# Recognition of a bacterial DUF1330 protein by a helical minibinder

The target, a bacterial DUF1330 domain-containing protein: MPAYIVFMREKTLDPSELETYWEKVKGTLDGHQLKVLAAYGKHLTLEGPAVEGVVIAEFPTFAEASDWYESPAYQQAAQHRHNGAIYRGLIVEGL

The starting binder, 92 residues long: SEVERFIREIEREMSPEVRTEFRRLLDEFYEGVAEEPDEERGANLWFFFLLELLAVLKEKGAPKEIRHKLMELLTGGRADEILERARERARR

Modelled complex:
């Protein structure tokens, strides 16, 4: 059953740190089967706080999505994302 | 518009080499989209284009302020507007 990671950037705090995250994140994807379904496309916040941009990615399974997110390489890159912006993120299992 | 003013700043602030690389990456993205019959893969191509664009602009010495503003606009849901203007100016 596929799984979906949803990252919503709520507010940029430090663009330089966010840039460092983007530079590092590409390398964290090597060896992982992900398919980006949406990347910062036009969006409309219907309820709740506005967001700056949204990424949705599909993994073959919930375990594979979790494995990528918890990988040492991704977690090292993710510290820059946490320093650089306020995010809301989740993994959800699909059908 | 804010996007048009920013594109003009990019052209003033970037070397010809950087502008050539930006155009090359744009052409590769649109060529990839045109060759891909499955529109669902467009978001995948776009995501990796953004990461590559940032890396190339930094490697080629584009000013930090320009790189940050560009990524702010391209990752904020306004990419179509920016790309349309960039393609028009590259043809001039």
């Amino acid at each position: 059953m596929p799984a979906y990671i949803v990252f919503m950037r709520e507010k940029t705090l430090d663009p330089s740190e966010l840039e460092t995250y983007w530079e590092k994140v590409k390398g964290t994807l090597d060896g992982h089967q992900l398919k980006v379904l949406a990347a910062y496309g036009k969006h409309l916040t219907l309820e709740g706080p506005a967001v700056e941009g949204v990424v949705i990615a599909e993994f073959p399974t919930f375990a594979e999505a979790s494995d990528w997110y918890e990988s040492p390489a991704y977690q090292q890159a993710a510290q820059h994302r946490h320093n650089g912006a306020i995010y809301r993120g989740l993994i959800v299992e699909g059908l | 518009s804010e996007v048009e003013r920013f594109i003009r700043e990019i052209e003033r602030e970037m070397s010809p080499e950087v502008r050539t690389e930006f155009r090359r990456l744009l052409d590769e993205f649109y060529e990839g989209v045109a060759e891909e019959p499955d529109e669902e893969r467009g978001a995948n191509l776009w995501f990796f284009f953004l990461l590559e664009l940032l890396a190339v602009l930094k490697e080629k010495g584009a000013p930090k302020e320009i790189r940050h503003k560009l990524m702010e606009l391209l990752t904020g849901g306004r990419a179509d507007e920016i790309l349309e203007r960039a393609r028009e100016r590259a043809r001039r």

The site combined a helical stretch of the target, from Pro15 to Leu29, with a strand and loop running from Lys35 to His43. Target Trp22, Leu29, Val36, Ala39 and Tyr40 offered largely nonpolar surface, while Arg9, Glu19 and Glu23 supplied charges. The binder met them mainly with its third and fourth helices.

All structures here were computed, and every reported effect rests on a prediction rather than a measurement. Each variant changed the best binder so far, called the incumbent.

## 1. Binder positions 54, 67 and 71

The variant combining leucine 54 to methionine, arginine 67 to lysine and methionine 71 to aspartate was predicted to bind far less tightly than the starting design. It could not be placed reliably on the target. Binder Leu54 and Met71 had rested against target Trp22, and binder Arg67 had paired with target Glu19. Aspartate may have suited this aromatic and acidic neighbourhood poorly.

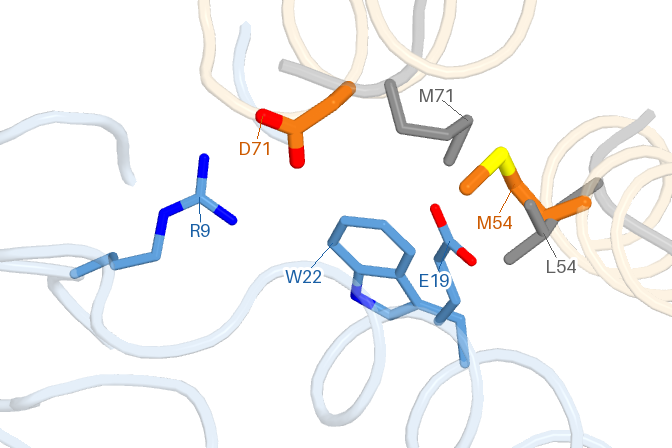
Leucine 54 to methionine and methionine 71 to aspartate, with old side chains gray, new ones orange, and target Arg9, Glu19 and Trp22 blue. Here and below, any dashes link polar atoms that lie close in one sampled model; only those that persist from model to model count as bonds in the text.

## 2. Binder positions 44 and 75

Following asparagine 44 to valine and threonine 75 to tyrosine, computed affinity turned out much lower. Binder Asn44 had hydrogen-bonded to the backbone of target Val36, and binder Thr75 to target Arg9. Their replacements still touched those partners but made no such bonds, and the binder shifted. Lost polar anchoring and added bulk were both plausible causes.

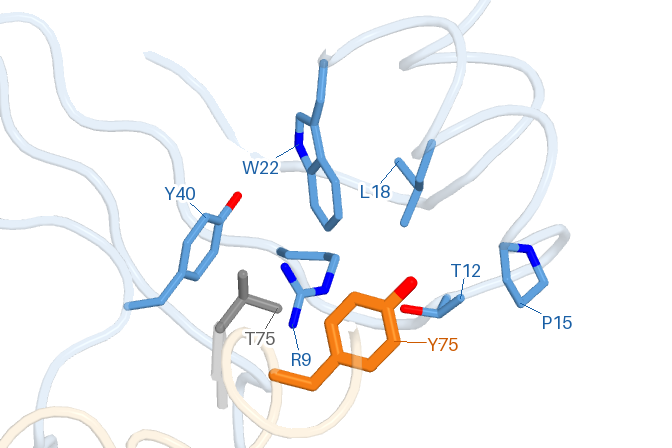
Threonine 75 to tyrosine, with target Arg9, Leu18, Trp22 and Tyr40.

## 3. Binder positions 32 and 43

With glycine 32 to alanine and alanine 43 to proline, the modelled association seemed to improve, and this variant became the incumbent. The contacts did not explain why: binder position 32 had no persistent partner, and proline met target Val36, Leu37 and Ala38 just as alanine had. Both changes restrict backbone freedom, so either might have steadied the binder.

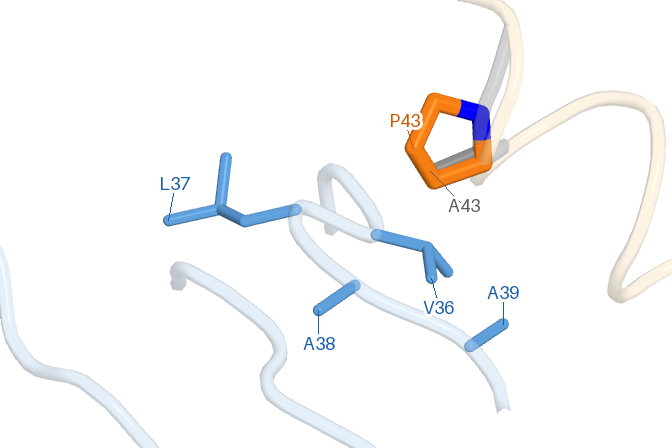
Alanine 43 to proline, with target Val36, Leu37, Ala38 and Ala39.

## 4. Binder positions 43 and 71

Changing proline 43 to alanine and methionine 71 to tyrosine left the predicted hold looser than the incumbent's. Binder Ala43 kept the same strand partners, while the tyrosine hydrogen-bonded to target Arg9 and lay against target Leu18 and Trp22. The new bond apparently could not offset the loss of proline, the cost of fitting a large ring, or both.

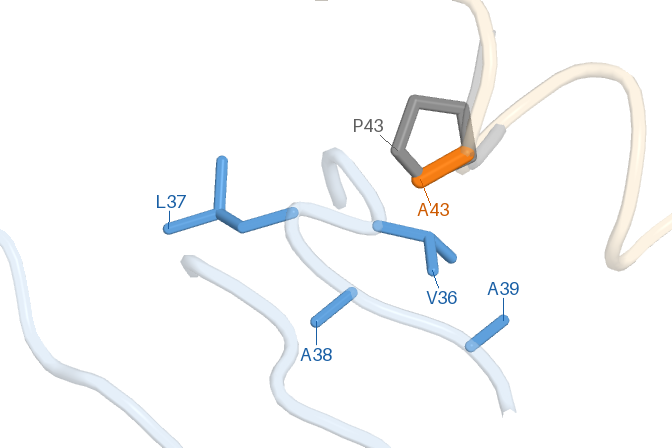
Proline 43 to alanine, with the target strand from Val36 to Ala39.

## 5. Binder positions 50 and 54

The variant carrying leucine 50 to isoleucine and leucine 54 to phenylalanine was predicted to bind more tightly, and both changes were kept. Binder Ile50 reached target Trp22 as well as Tyr40, and binder Phe54 retained target Glu19 and Trp22 as partners. A closer nonpolar fit around the tryptophan probably outweighed losses elsewhere, including the hydrogen bond from binder His68 to target Glu19.

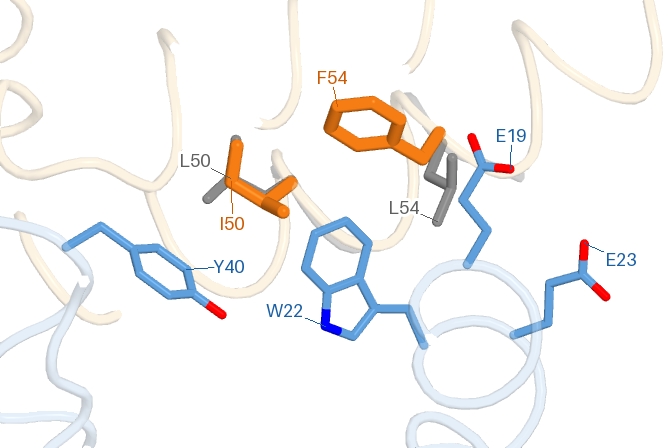
Leucine 54 to phenylalanine and leucine 50 to isoleucine, with target Glu19, Trp22, Glu23 and Tyr40.

## 6. Binder positions 44 and 54

After asparagine 44 to phenylalanine and phenylalanine 54 to arginine, computed affinity came out lower. Binder Arg54 formed a salt bridge with target Glu19, but binder Ile50 lost target Trp22, and the ring at position 44 could not replace asparagine's hydrogen bond to the target Val36 backbone. The added charge pair seemed insufficient compensation.

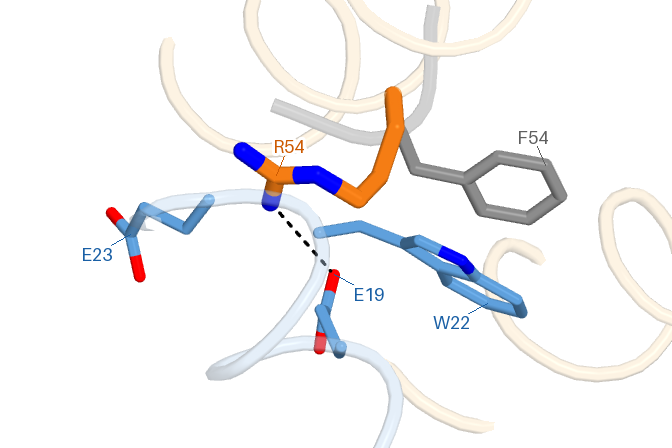
Phenylalanine 54 to arginine, with target Glu19, Trp22 and Glu23.

## 7. Binder positions 41, 51 and 79

With arginine 41 to histidine, leucine 51 to glutamine and alanine 79 to proline, the modelled association deteriorated sharply. Binder Leu51 had nestled against target Trp22, Val25 and Lys26, which glutamine only grazed. Binder Pro79, lacking an amide hydrogen, lost the backbone hydrogen bond to target Tyr40. Either loss could have mattered, whereas binder His41 merely brushed target Lys35.

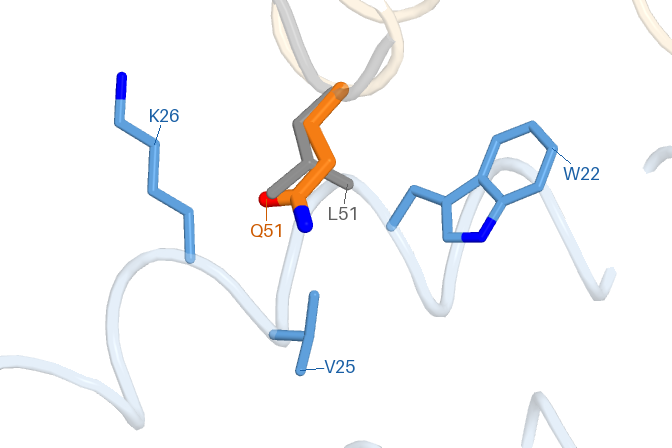
Leucine 51 to glutamine, with target Trp22, Val25 and Lys26.

## 8. Binder positions 50 and 75

Changing isoleucine 50 to glutamate and threonine 75 to glutamine loosened the predicted hold. Binder Glu50 kept target Tyr40 but lost Trp22. Binder Gln75 still hydrogen-bonded to target Arg9, though no longer through its backbone. Placing a carboxylate among aromatic rings, where it would have to shed water, was one likely cost.

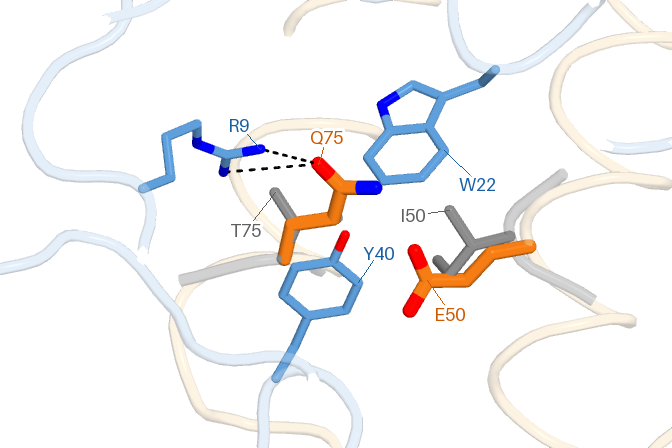
Threonine 75 to glutamine and isoleucine 50 to glutamate, with target Arg9, Trp22 and Tyr40.

## 9. Binder positions 55, 60 and 71

The variant with alanine 55 to glycine, lysine 60 to alanine and methionine 71 to glutamine was predicted to bind more tightly, and it became the incumbent. Binder Gln71 stayed against target Pro15, Leu18 and Trp22, gave up Glu19, and added a hydrogen bond to the Pro15 backbone. Binder Gly55 only skimmed target Glu23, and position 60 had no lasting contact. The new bond was the most visible explanation, although its effect was not isolated.

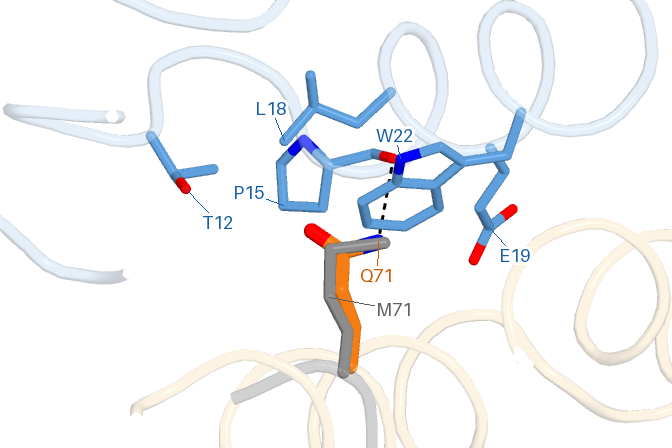
Methionine 71 to glutamine, with target Pro15, Leu18, Glu19 and Trp22.

## 10. Binder positions 71 and 80

Following glutamine 71 to methionine and aspartate 80 to alanine, computed affinity turned out lower. Methionine gave up the bond to target Pro15, and alanine lost aspartate's contact with target Gly41 and its bond to the target Lys42 backbone. Although hydrogen bonds appeared elsewhere, the result suggested that at least one of these polar side chains was useful.

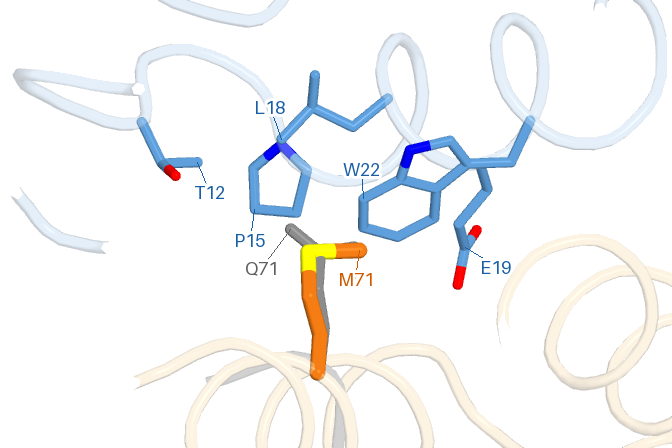
Glutamine 71 to methionine, with target Pro15, Leu18, Glu19 and Trp22.

## 11. Binder positions 44 and 79

With asparagine 44 to tryptophan and alanine 79 to leucine, the modelled association seemed to weaken. The tryptophan spread over target Leu34, Lys35 and Val36 but forfeited the hydrogen bond to the Val36 backbone. The leucine preserved the backbone bond to target Tyr40, yet neighbouring binder Asp80 let go of the target loop. Larger side chains appeared a poor exchange for directed polar contacts.

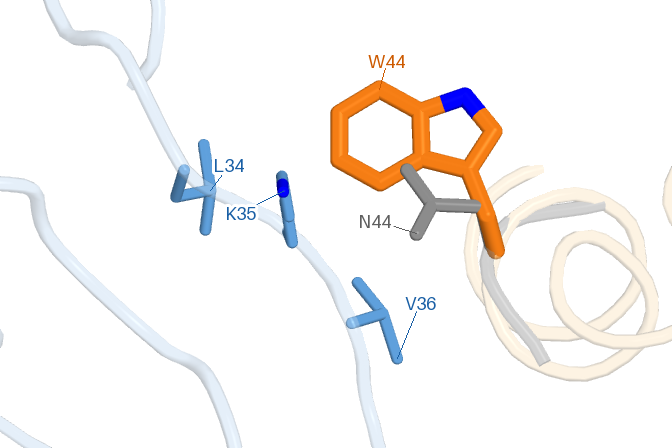
Asparagine 44 to tryptophan, with target Leu34, Lys35 and Val36.

## 12. Binder positions 48, 50 and 67

Changing phenylalanine 48 to lysine, isoleucine 50 to valine and arginine 67 to leucine left the predicted hold far looser. No dependable arrangement of the complex emerged. The original residues had respectively covered target Leu29, met target Trp22 and Tyr40, and paired with target Glu19, so nonpolar fit and charge pairing may both have suffered.

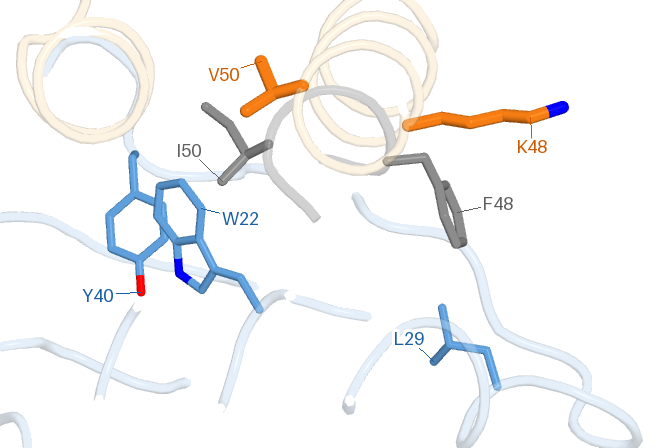
Isoleucine 50 to valine and phenylalanine 48 to lysine, with target Trp22, Leu29 and Tyr40.

## 13. Binder positions 47 and 68

The variant pairing phenylalanine 47 to arginine with histidine 68 to tyrosine was predicted to bind much less tightly, and its placement was uncertain. Binder Phe47 had occupied a hydrophobic patch of target Leu29, Val36, Ala39 and Val55, presumably a costly place for a charge. Binder His68 had hydrogen-bonded to target Ser16, so its replacement could also have contributed.

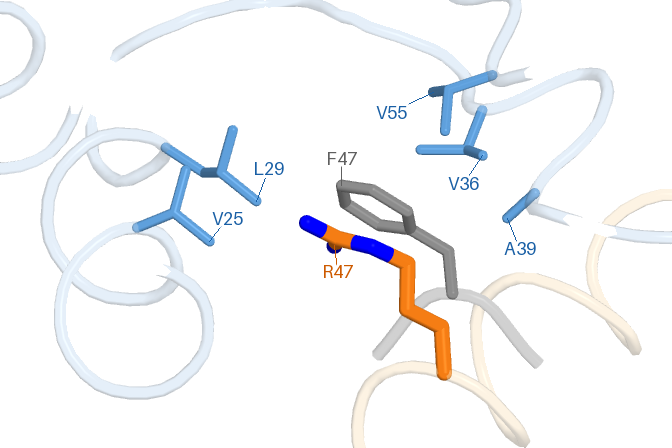
Phenylalanine 47 to arginine, with target Val25, Leu29, Val36, Ala39 and Val55.

## 14. Binder positions 54 and 76

After phenylalanine 54 to glutamate and glycine 76 to arginine, computed affinity came out far lower. Binder Glu54 lost target Trp22 and sat near the like charge of target Glu19. Binder Arg76, in a loop, gained a salt bridge to target Glu52 but also approached target Arg9. Repulsion and lost aromatic contact probably outweighed that bridge.

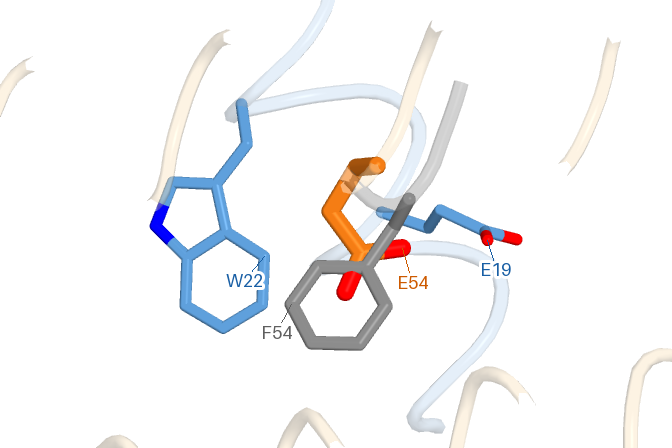
Phenylalanine 54 to glutamate, with target Glu19 and Trp22.

## 15. Binder positions 47, 67 and 77

With phenylalanine 47 to tryptophan, arginine 67 to lysine and glycine 77 to aspartate, the modelled association deteriorated greatly, leaving no trustworthy structure to inspect. Binder Gly77 had made backbone hydrogen bonds with target Tyr40 and Lys42, perhaps in a conformation difficult for aspartate. Alternatively, tryptophan may have crowded the hydrophobic patch, or lysine paired less well with target Glu19.

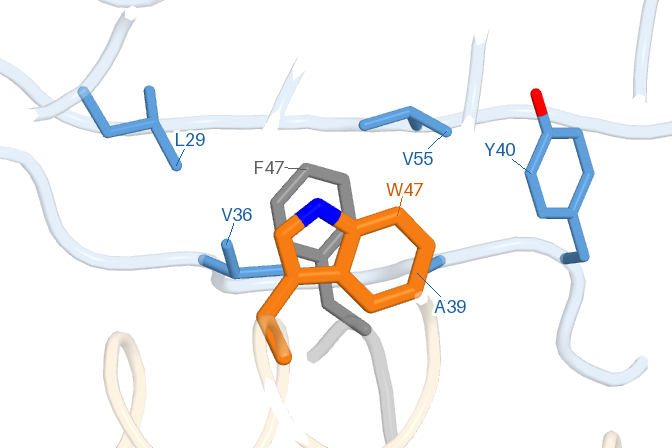
Phenylalanine 47 to tryptophan, with target Leu29, Val36, Ala39, Tyr40 and Val55.

## 16. Binder positions 43 and 75

Changing proline 43 to tryptophan and threonine 75 to tyrosine left the predicted hold much looser. The tryptophan gained a hydrogen bond to the target Leu37 backbone, while the tyrosine bonded to target Arg9 through its backbone alone. Binder Ile50 and Phe54 both lost target Trp22, and binder Phe47 lost target Leu29, suggesting that the large rings disturbed the central fit.

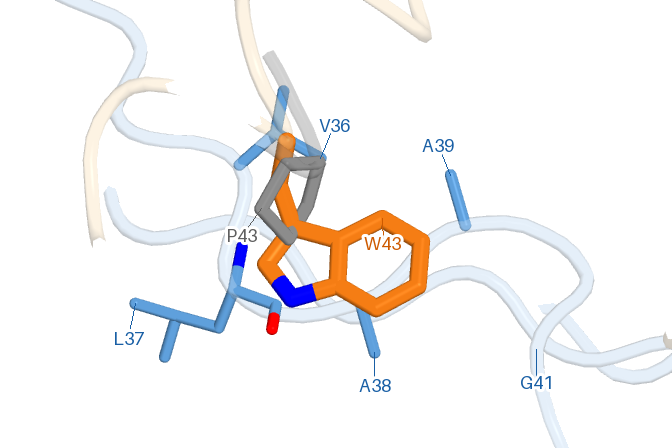
Proline 43 to tryptophan, with target Val36 to Ala39 and Gly41.

## 17. Binder positions 43, 50 and 55

The variant combining proline 43 to glutamate, isoleucine 50 to leucine and glycine 55 to alanine was predicted to bind far less tightly. The glutamate bonded to the target Ala39 backbone but left Val36, the leucine lost target Trp22, and position 55 remained marginal. Once more, a new hydrogen bond seemed unable to repay weakened nonpolar contact.

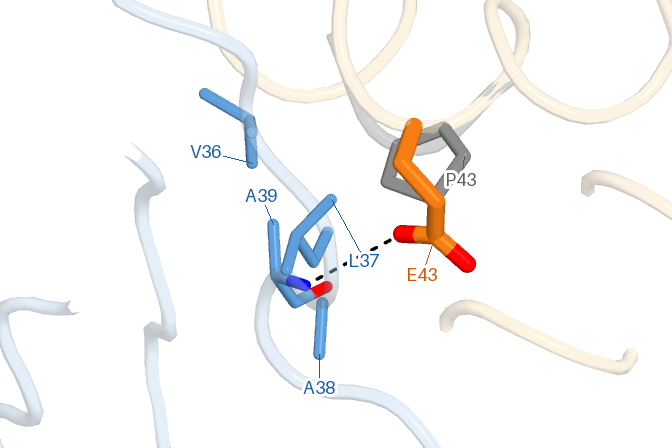
Proline 43 to glutamate, with target Val36, Leu37, Ala38 and Ala39.

## 18. Binder positions 40 and 52

Following glutamate 40 to aspartate and glutamate 52 to asparagine, computed affinity was about unchanged, and the incumbent stayed. Binder Asp40 scarcely reached target Val36, while binder Asn52 gained a hydrogen bond to target Lys26. At the rim of an interface, where water competes, such a bond may be worth little.

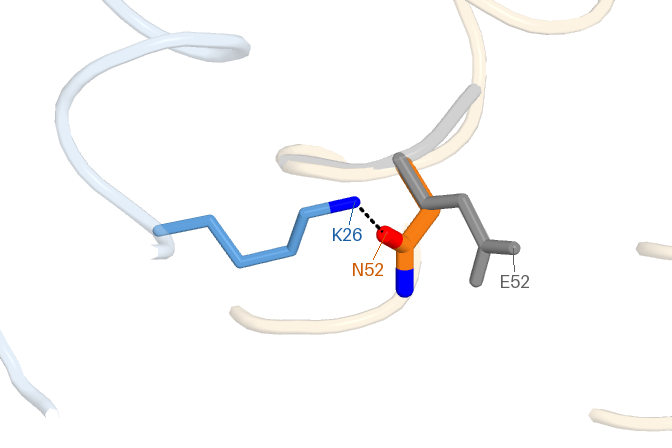
Binder glutamate 52 to asparagine, with target Lys26.

## The resulting binder and the target's preferences

The best design was variant 9, predicted to bind far better than the start. It carried Ala32 and Pro43 from variant 3, Ile50 and Phe54 from variant 5, and its own Gly55, Ala60 and Gln71.

Its sequence: SEVERFIREIEREMSPEVRTEFRRLLDEFYEAVAEEPDEERGPNLWFFFILELFGVLKEAGAPKEIRHKLQELLTGGRADEILERARERARR

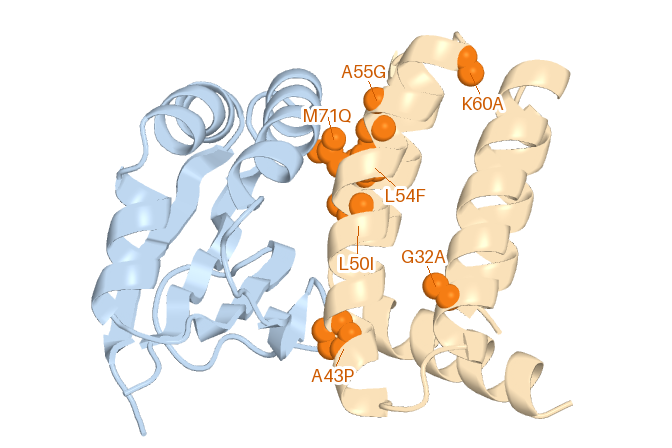
The final complex, with the target pale blue, the binder pale orange and side chains that differ from the start as orange spheres.

Because changes always came in groups, preferences at single positions remained inferences. The predictions favored a nonpolar centre: binder Ile50, Leu51 and Phe54 around target Trp22, binder Phe47 on the patch around target Val36, and binder Phe48 on target Leu29. Against the target strand, they favored a compact proline at binder position 43.

Around that centre, they favored polar side chains that reached the target backbone, with binder Asn44, Gln71 and Asp80 bonding to target Val36, Pro15 and Lys42 respectively. The best design also kept binder Thr75 at target Arg9, binder Arg67 at target Glu19, and the backbone of binder Gly77 to Ala79 bonded to target Tyr40.

The predictions argued against charged or polar residues in the nonpolar centre, large rings at binder positions 43, 44 and 75, acidic side chains near target Glu19, and proline where a backbone hydrogen bond was needed. They did not favor an extra salt bridge or hydrogen bond gained at the expense of the fit around target Trp22.